# Mutating an antibody Fv against lumazine synthase

The target is 6,7-dimethyl-8-ribityllumazine synthase from Pseudomonadota: MKKITVDLNGKDLRIGIVLSRFNSNIGEGLLKACVDQLHKLGVADDDITLATVPGALEAPAILLQMADSEQFDGLIALGAVIRGETYHFEVVSNESARGISDVQLSTGIPIANAILTTENDEQAEARVAVKGAEAADVVVEMINLLKQL

The starting Fv, numbered sequentially along each chain: VH: QVQLQESGPGLVKPSETLSLTCTVSGYSISSGGYWGWIRQPPGKGLEWIGSILDKVITWYNPSLKTRVTISVDTSKNQFSLKLSSVTAADTAVYYCARGAYLETSDGRSSTDAFDIWGQGTMVTVSS VL: QSALTQPPSASGSPGQSVTISCTGTSSVNLGLFYVSWYQQHPGKAPKLMIYEDSNRLSGVPDRFSGSKSGNTASLTVSGLQAEDEADYYCSSIDDDFNRVFGGGTKLTVL

Structure prediction before any mutation:
């Protein structure tokens, strides 16, 4: 069986990040963990581009523009949607994730989706460090995997 | 119901380390949270020193970051500030504060704001 | 130098309205990031009044209102009362997500 090995070398990779400003403390924490991990993987700071959007529903549109620009090897979506009183949580959570998946599949660019969808504040806080760093690992691995196909 | 109280020495000699502790009551800091330190020199404005999220993720004011450390002690339900190599310019009232989670029309929001503050503690740097 | 620009003072008579401005500088784009407003009476800790540009914290009188247009945020105090005499600070984050405060505005009730 011929195996393609995992490659986490981020050197010379160009990464676009879209950060949702809703739940800004969580998003800022995700960004810090993500960028720190990208640097550890060898992604140069000058090769990281950040755009911010009002909320998770706006992320797919900007990710699509980044993908179409052909300036990036991979993309990351960061943010948090935390359940409130209304059905609004389900609408935002589902449609944001669906839109991001549509961009990835229609354009072929790998997108790591780390927009958290949680039932409360504590769940989101507990996932910031791990999920931020995982987003960096995921996008770098997927970029390198695609290069080997 | 969440309350914050600063404690530490009110007088620190130049070149030494300023060390302050914020005791949290009414909330378990082991559950996480966003916790900040802000200072105010006498007669002057507010200056953010730094923050810590989820016990480990820190941000520091760039003008201070080589001298500042913020950490959490979950066993004592406290978070702390250390500011090394102090000078007279570090004389200020020091506040600890909690980052807000507030209900908005679009759901719950973790905001950039601090909604709960300690009463503040004056620290004087003098020889 | 403060990354957010506020007038150093403002004044009004009881019953009038006063608006305090907060304008971003080169590293702080208020069109991208939320603004919060704090009130501070002498000798007291700051008190959060407005978060996310325009939302009043519970217990804040509705005569306090926040707004934002482009790179300028405004705090308006209508029906001015003696207890409104205080220092007011705007706050946001810069391009590197550092918390920043304006230089403060001393509001005097005449």

All structures here, and all verdicts on whether a mutation helps binding, are computed rather than measured.

## Trial 1: heavy S110Y

Under heavy S110Y, the predicted interface becomes far weaker. In CDR-H3, heavy S110 hydrogen-bonds to target N23, S24 and N25, largely through its main chain. With tyrosine, the complex cannot be placed reliably, perhaps because a rigid ring does not fit where the backbones meet. The starting design remains the reference.

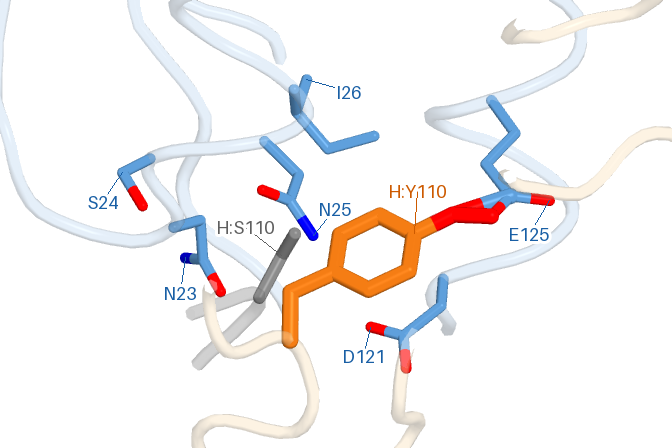
Heavy S110Y near target N23, S24 and N25, with the old side chain gray, the new one orange and target residues blue. Throughout, dashed lines are the polar contacts of just the one model drawn; only those that persist from model to model count as bonds in the text.

## Trial 2: heavy R108I

The Fv bearing heavy R108I is predicted to perform like the reference. Isoleucine gives up the salt bridge to target D121 but keeps the backbone hydrogen bond to target N23 and the packing against I82. The bridge seems dispensable here, though the mutation is not kept.

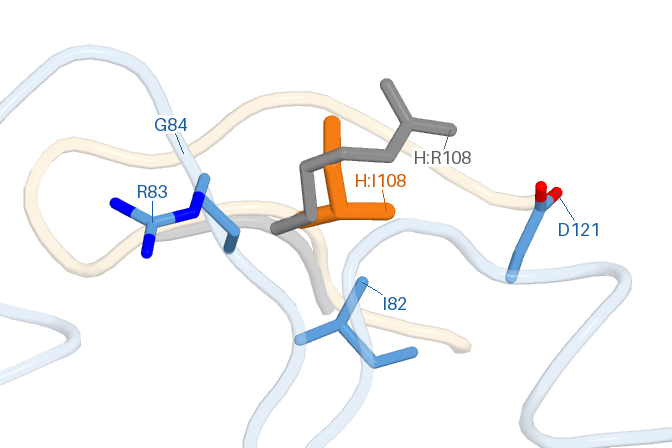
Heavy R108I with target I82 and D121.

## Trial 3: heavy S110Q

Predicted binding with heavy S110Q holds. Glutamine preserves the backbone bonds to target N23 and S24 and reaches out to hydrogen-bond with D121 and E125, while heavy Y101 and R108 lose some packing. A longer side chain apparently fits if it is flexible and neutral. Serine stays.

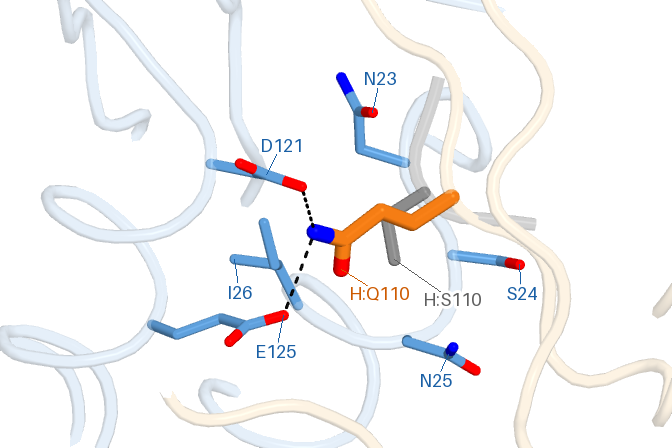
Heavy S110Q with target N23, S24, D121 and E125.

## Trial 4: heavy D54N+T111S

Per the model, binding after heavy D54N+T111S moves upward. In CDR-H2, heavy D54 lies against target E125; asparagine removes that acid pairing and adds a hydrogen bond to the E125 backbone. Heavy S111 loses threonine's backbone bond to target N25, while light L32 and F33 gain packing on target T52 and L50. Charge relief is a plausible cause, but neither mutation is tested alone. Both enter the reference.

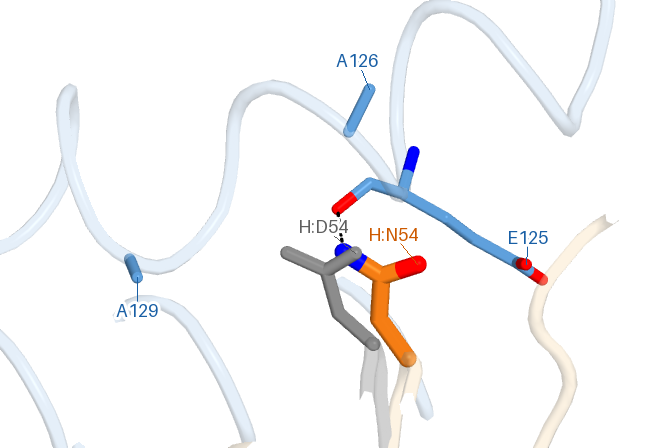
Heavy D54N with target E125, A126 and A129.

## Trial 5: heavy D106N + light F97L

The model says heavy D106N + light F97L strengthens the interface. Heavy residue 106 loses its charge and shifts from target H88 to F22, while the leucine in CDR-L3 covers target L31 as phenylalanine did. Heavy R108 and S111 recover backbone bonds to target N23 and N25. CDR-H3 may be better seated, though the credit cannot be divided. Both are carried forward.

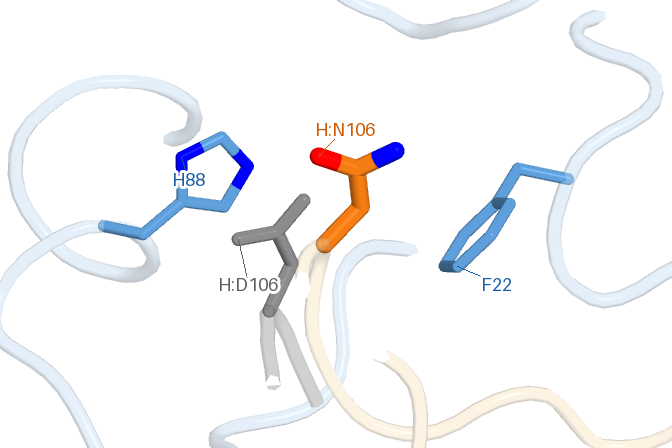
Heavy D106N with target F22 and H88.

## Trial 6: heavy S110D + light L97G

With heavy S110D + light L97G, the interface is expected to weaken. Aspartate still bonds to target N23 through N25 but loses the hydrogen bond serine now makes to target D121. Glycine leaves nothing to cover target L31. Either loss could matter, and the pair is dropped.

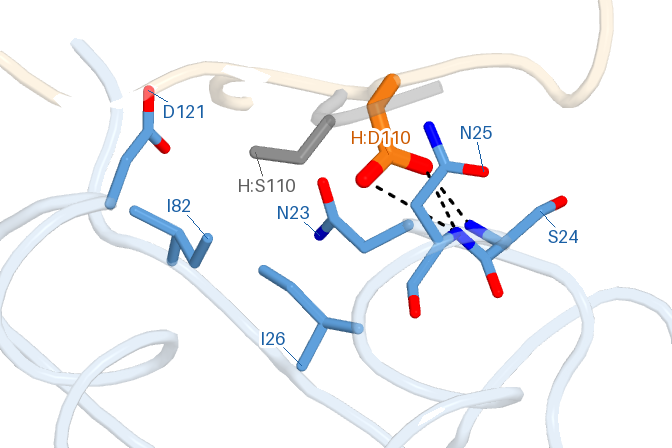
Heavy S110D with target N23, S24, N25 and D121.

## Trial 7: light R99H

The Fv carrying light R99H matches the reference in prediction. Light R99 began in a salt bridge with target E28 but by now only grazes it, so little seems lost when histidine makes no lasting contact. The reference is unchanged.

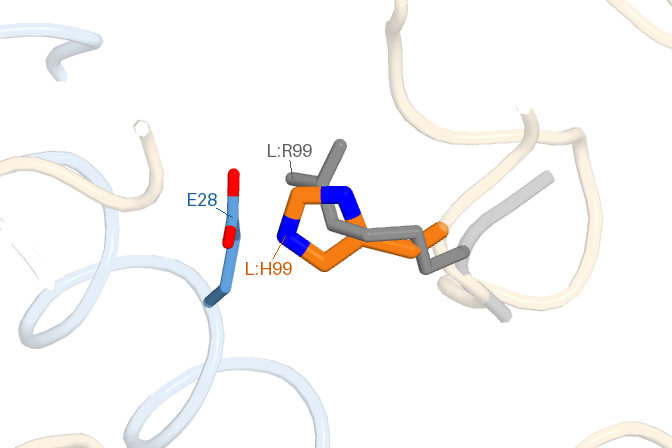
Light R99H with target E28.

## Trial 8: heavy D112N + light L97F

Modelled binding with heavy D112N + light L97F worsens. Heavy D112 sits close to target E28, an apparent repulsion, but also hydrogen-bonds to target S24, and asparagine loses that hold. The restored phenylalanine touches target L19, E28 and L31, yet light L32 and F33 slip off target T52 and L50. Either mutation could be responsible; neither is kept.

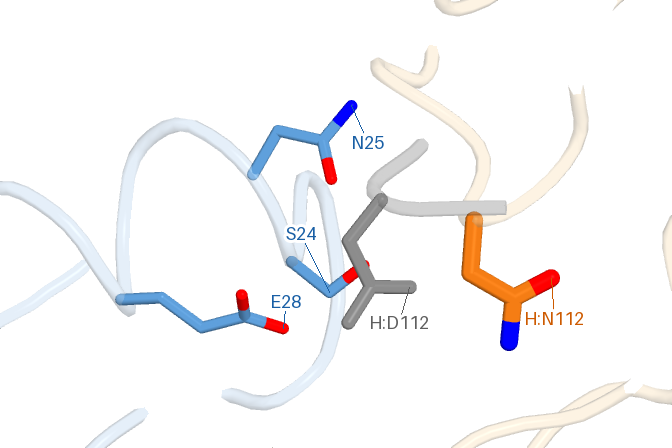
Heavy D112N with target S24, N25 and E28.

## Trial 9: heavy S30E

After heavy S30E, computed binding moves neither up nor down. Neither serine nor glutamate at this CDR-H1 position engages the target consistently, which probably explains the indifference. Serine stays.

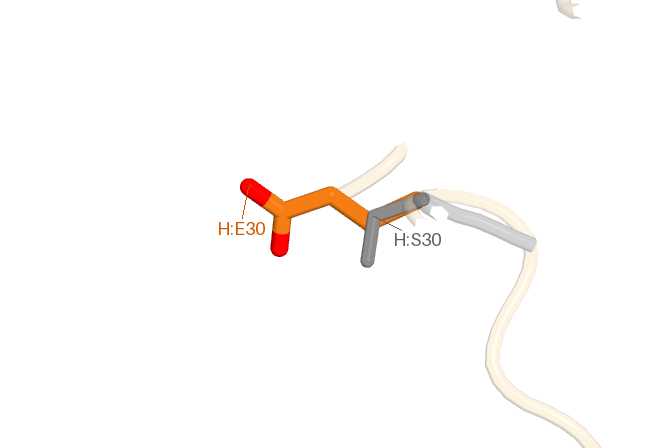
Heavy S30E, with no target residue near enough to draw.

## Trial 10: heavy T58W + light F33A

The model has heavy T58W + light F33A weakening the interface greatly. Tryptophan only brushes target K32, as threonine did. In CDR-L1, alanine removes the ring lying on target L31 and L50. That lost hydrophobic cover is the likelier cause, although it is not isolated. Both are discarded.

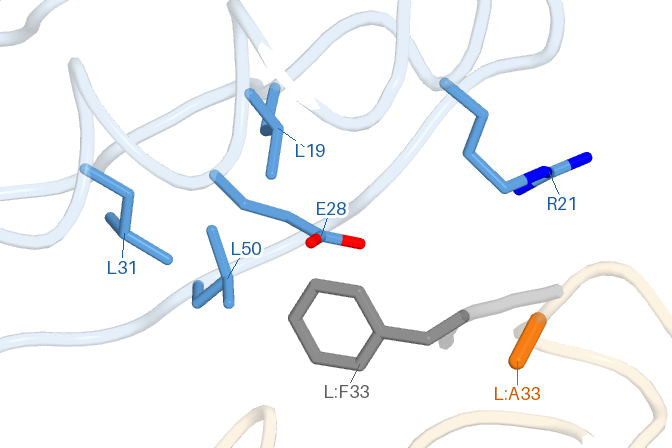
Light F33A with target R21, L31 and L50.

## Trial 11: heavy G33E+D112Q

Under heavy G33E+D112Q, the predicted interface is much weaker. Heavy G33 makes a backbone hydrogen bond to target E125; glutamate loses it and brings bulk and like charge. Heavy Q112 bonds to target E28 but releases S24, and heavy Y34 and L53 lose their packing on target N25 and V128. Both sites look disturbed, and the reference stands.

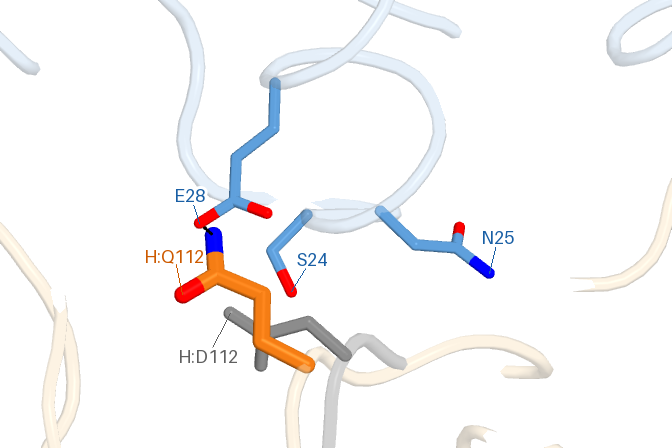
Heavy D112Q with target S24, N25 and E28.

## Trial 12: heavy S110D

The Fv bearing heavy S110D alone is predicted to underperform the reference. Aspartate hydrogen-bonds to the backbone of target S24 through I26, but loses the bond to D121 and puts its charge near E125. Since neutral glutamine is tolerated, repulsion is a reasonable explanation. The mutation is not kept.

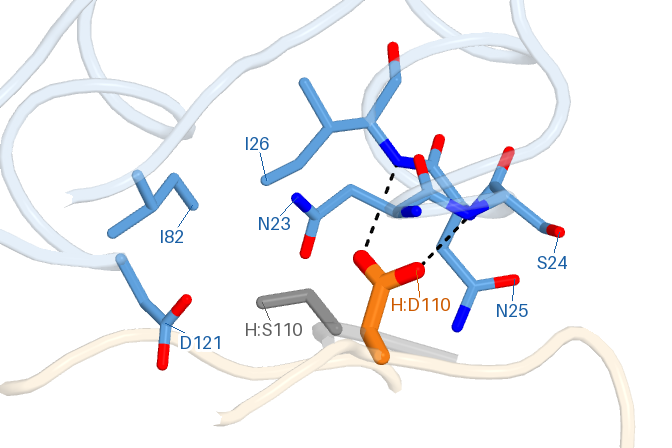
Heavy S110D with target S24, N25, I26 and D121.

## Trial 13: heavy V56E

Predicted binding with heavy V56E improves. In CDR-H2, valine has no persistent target contact, and glutamate only skims target E125 and A129. The contacts do not explain the gain, particularly with one acid approaching another. It joins the reference.

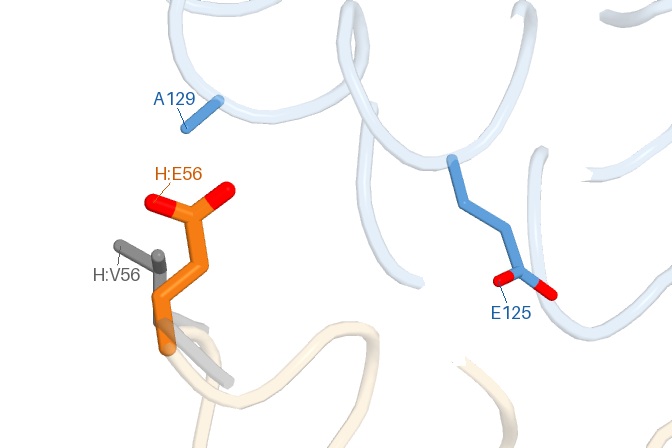
Heavy V56E with target E125 and A129.

## Trial 14: heavy Y34V+D112S

Per the model, binding after heavy Y34V+D112S falls. Valine still packs against target N25. Serine keeps the backbone bond to target S24 but trades the side-chain bond for one to E28, and heavy S110 loses its backbone pairing with target N25. CDR-H3 may be loosened, though the smaller valine could also contribute. Neither is retained.

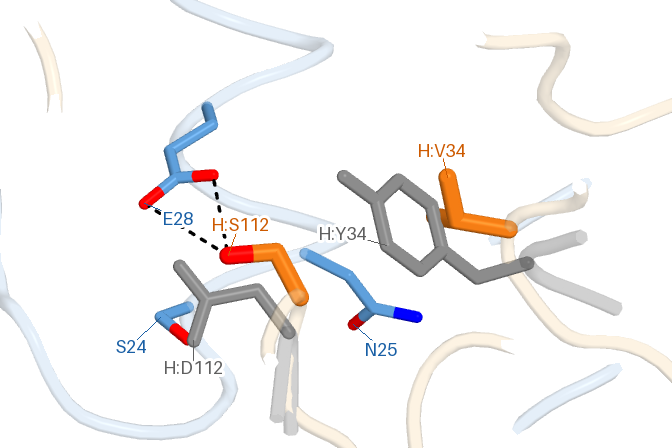
Heavy Y34V+D112S with target S24, N25 and E28.

## Trial 15: heavy R108E + light F33E

The model says heavy R108E + light F33E severely weakens the interface, and it finds no dependable binding arrangement. One glutamate replaces the salt-bridge partner of target D121, and the other replaces the ring on target L50. Repulsion and charge on a hydrophobic patch are both plausible causes. The reference stands.

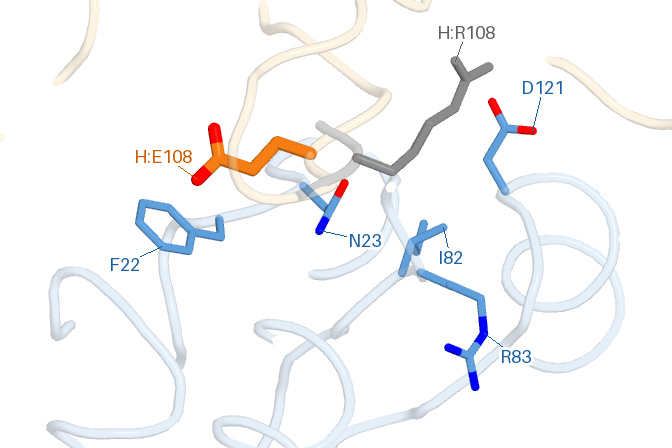
Heavy R108E with target N23, I82 and D121.

## Trial 16: heavy Y34L+I57D

Under heavy Y34L+I57D, the modelled interface becomes weaker. Heavy I57 nestles among target G29, K32, V128 and A129, and aspartate gives up that largely nonpolar packing. Leucine also scarcely reaches target N25, where tyrosine rested. I suspect the isoleucine matters more, but the pair cannot show it. Both are dropped.

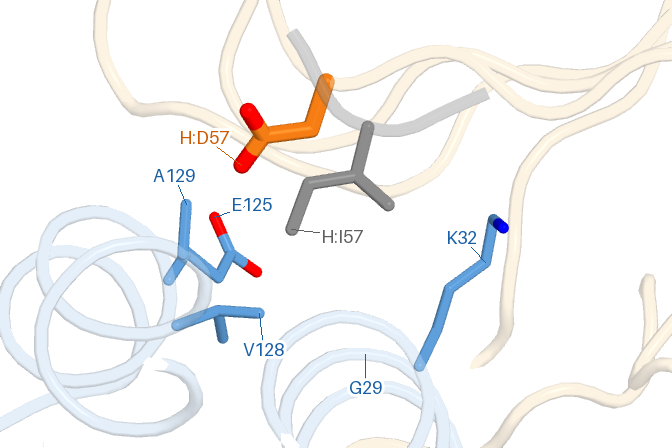
Heavy I57D with target G29, K32, V128 and A129.

## Trial 17: heavy R108I+D112N

The Fv bearing heavy R108I+D112N falls short of the reference in prediction. Isoleucine now only grazes target N23, I82 and D121. Asparagine keeps the backbone bond to target S24 but swaps the side-chain bond for one to E28. Heavy R108I alone was neutral, which points toward D112N, although that was on an earlier background. Neither is kept.

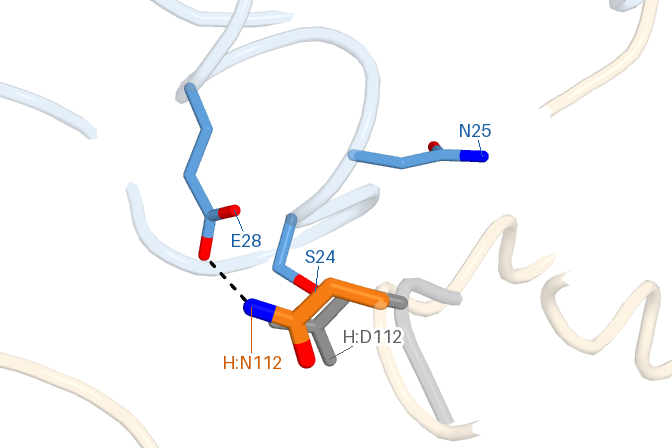
Heavy D112N with target S24, N25 and E28.

## The final design

The best design carries heavy D54N+V56E+D106N+T111S and light F97L. It is predicted to bind far better than the start, with a confidently modelled interface.

Its sequence: VH: QVQLQESGPGLVKPSETLSLTCTVSGYSISSGGYWGWIRQPPGKGLEWIGSILNKEITWYNPSLKTRVTISVDTSKNQFSLKLSSVTAADTAVYYCARGAYLETSNGRSSSDAFDIWGQGTMVTVSS VL: QSALTQPPSASGSPGQSVTISCTGTSSVNLGLFYVSWYQQHPGKAPKLMIYEDSNRLSGVPDRFSGSKSGNTASLTVSGLQAEDEADYYCSSIDDDLNRVFGGGTKLTVL

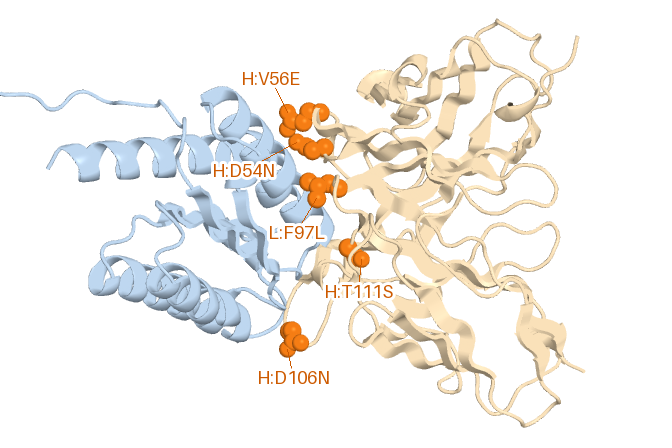
The final complex, with the target pale blue, the Fv pale orange and side chains that differ from the start as orange spheres.

## What this target wants

The predictions favor CDR-H3 lying along target N23 through N25, held largely by backbone hydrogen bonds. Heavy position 110 suits serine or flexible, neutral glutamine; avoid tyrosine and aspartate. Keep heavy D112 on target S24 despite nearby E28: every replacement loses the side-chain bond and fares worse, though always alongside another mutation.

They also favor hydrophobic cover, with heavy I57 and W59 around target G29 and K32, light F33 on target L50 and light L97 on target L31. Designs that strip or charge heavy 57, light 33 or light 97 do worse, as do those that shrink heavy Y34, again in paired trials.

Near target D121 and E125, the predictions favor glycine at heavy 33, asparagine at heavy 54 and arginine at heavy 108, although the salt bridge there appears optional. Neutral asparagine at heavy 106 also belongs to a favored pair. Avoid acids pressed against this acidic patch; heavy E56, at its fringe, is favored for reasons the contacts do not reveal.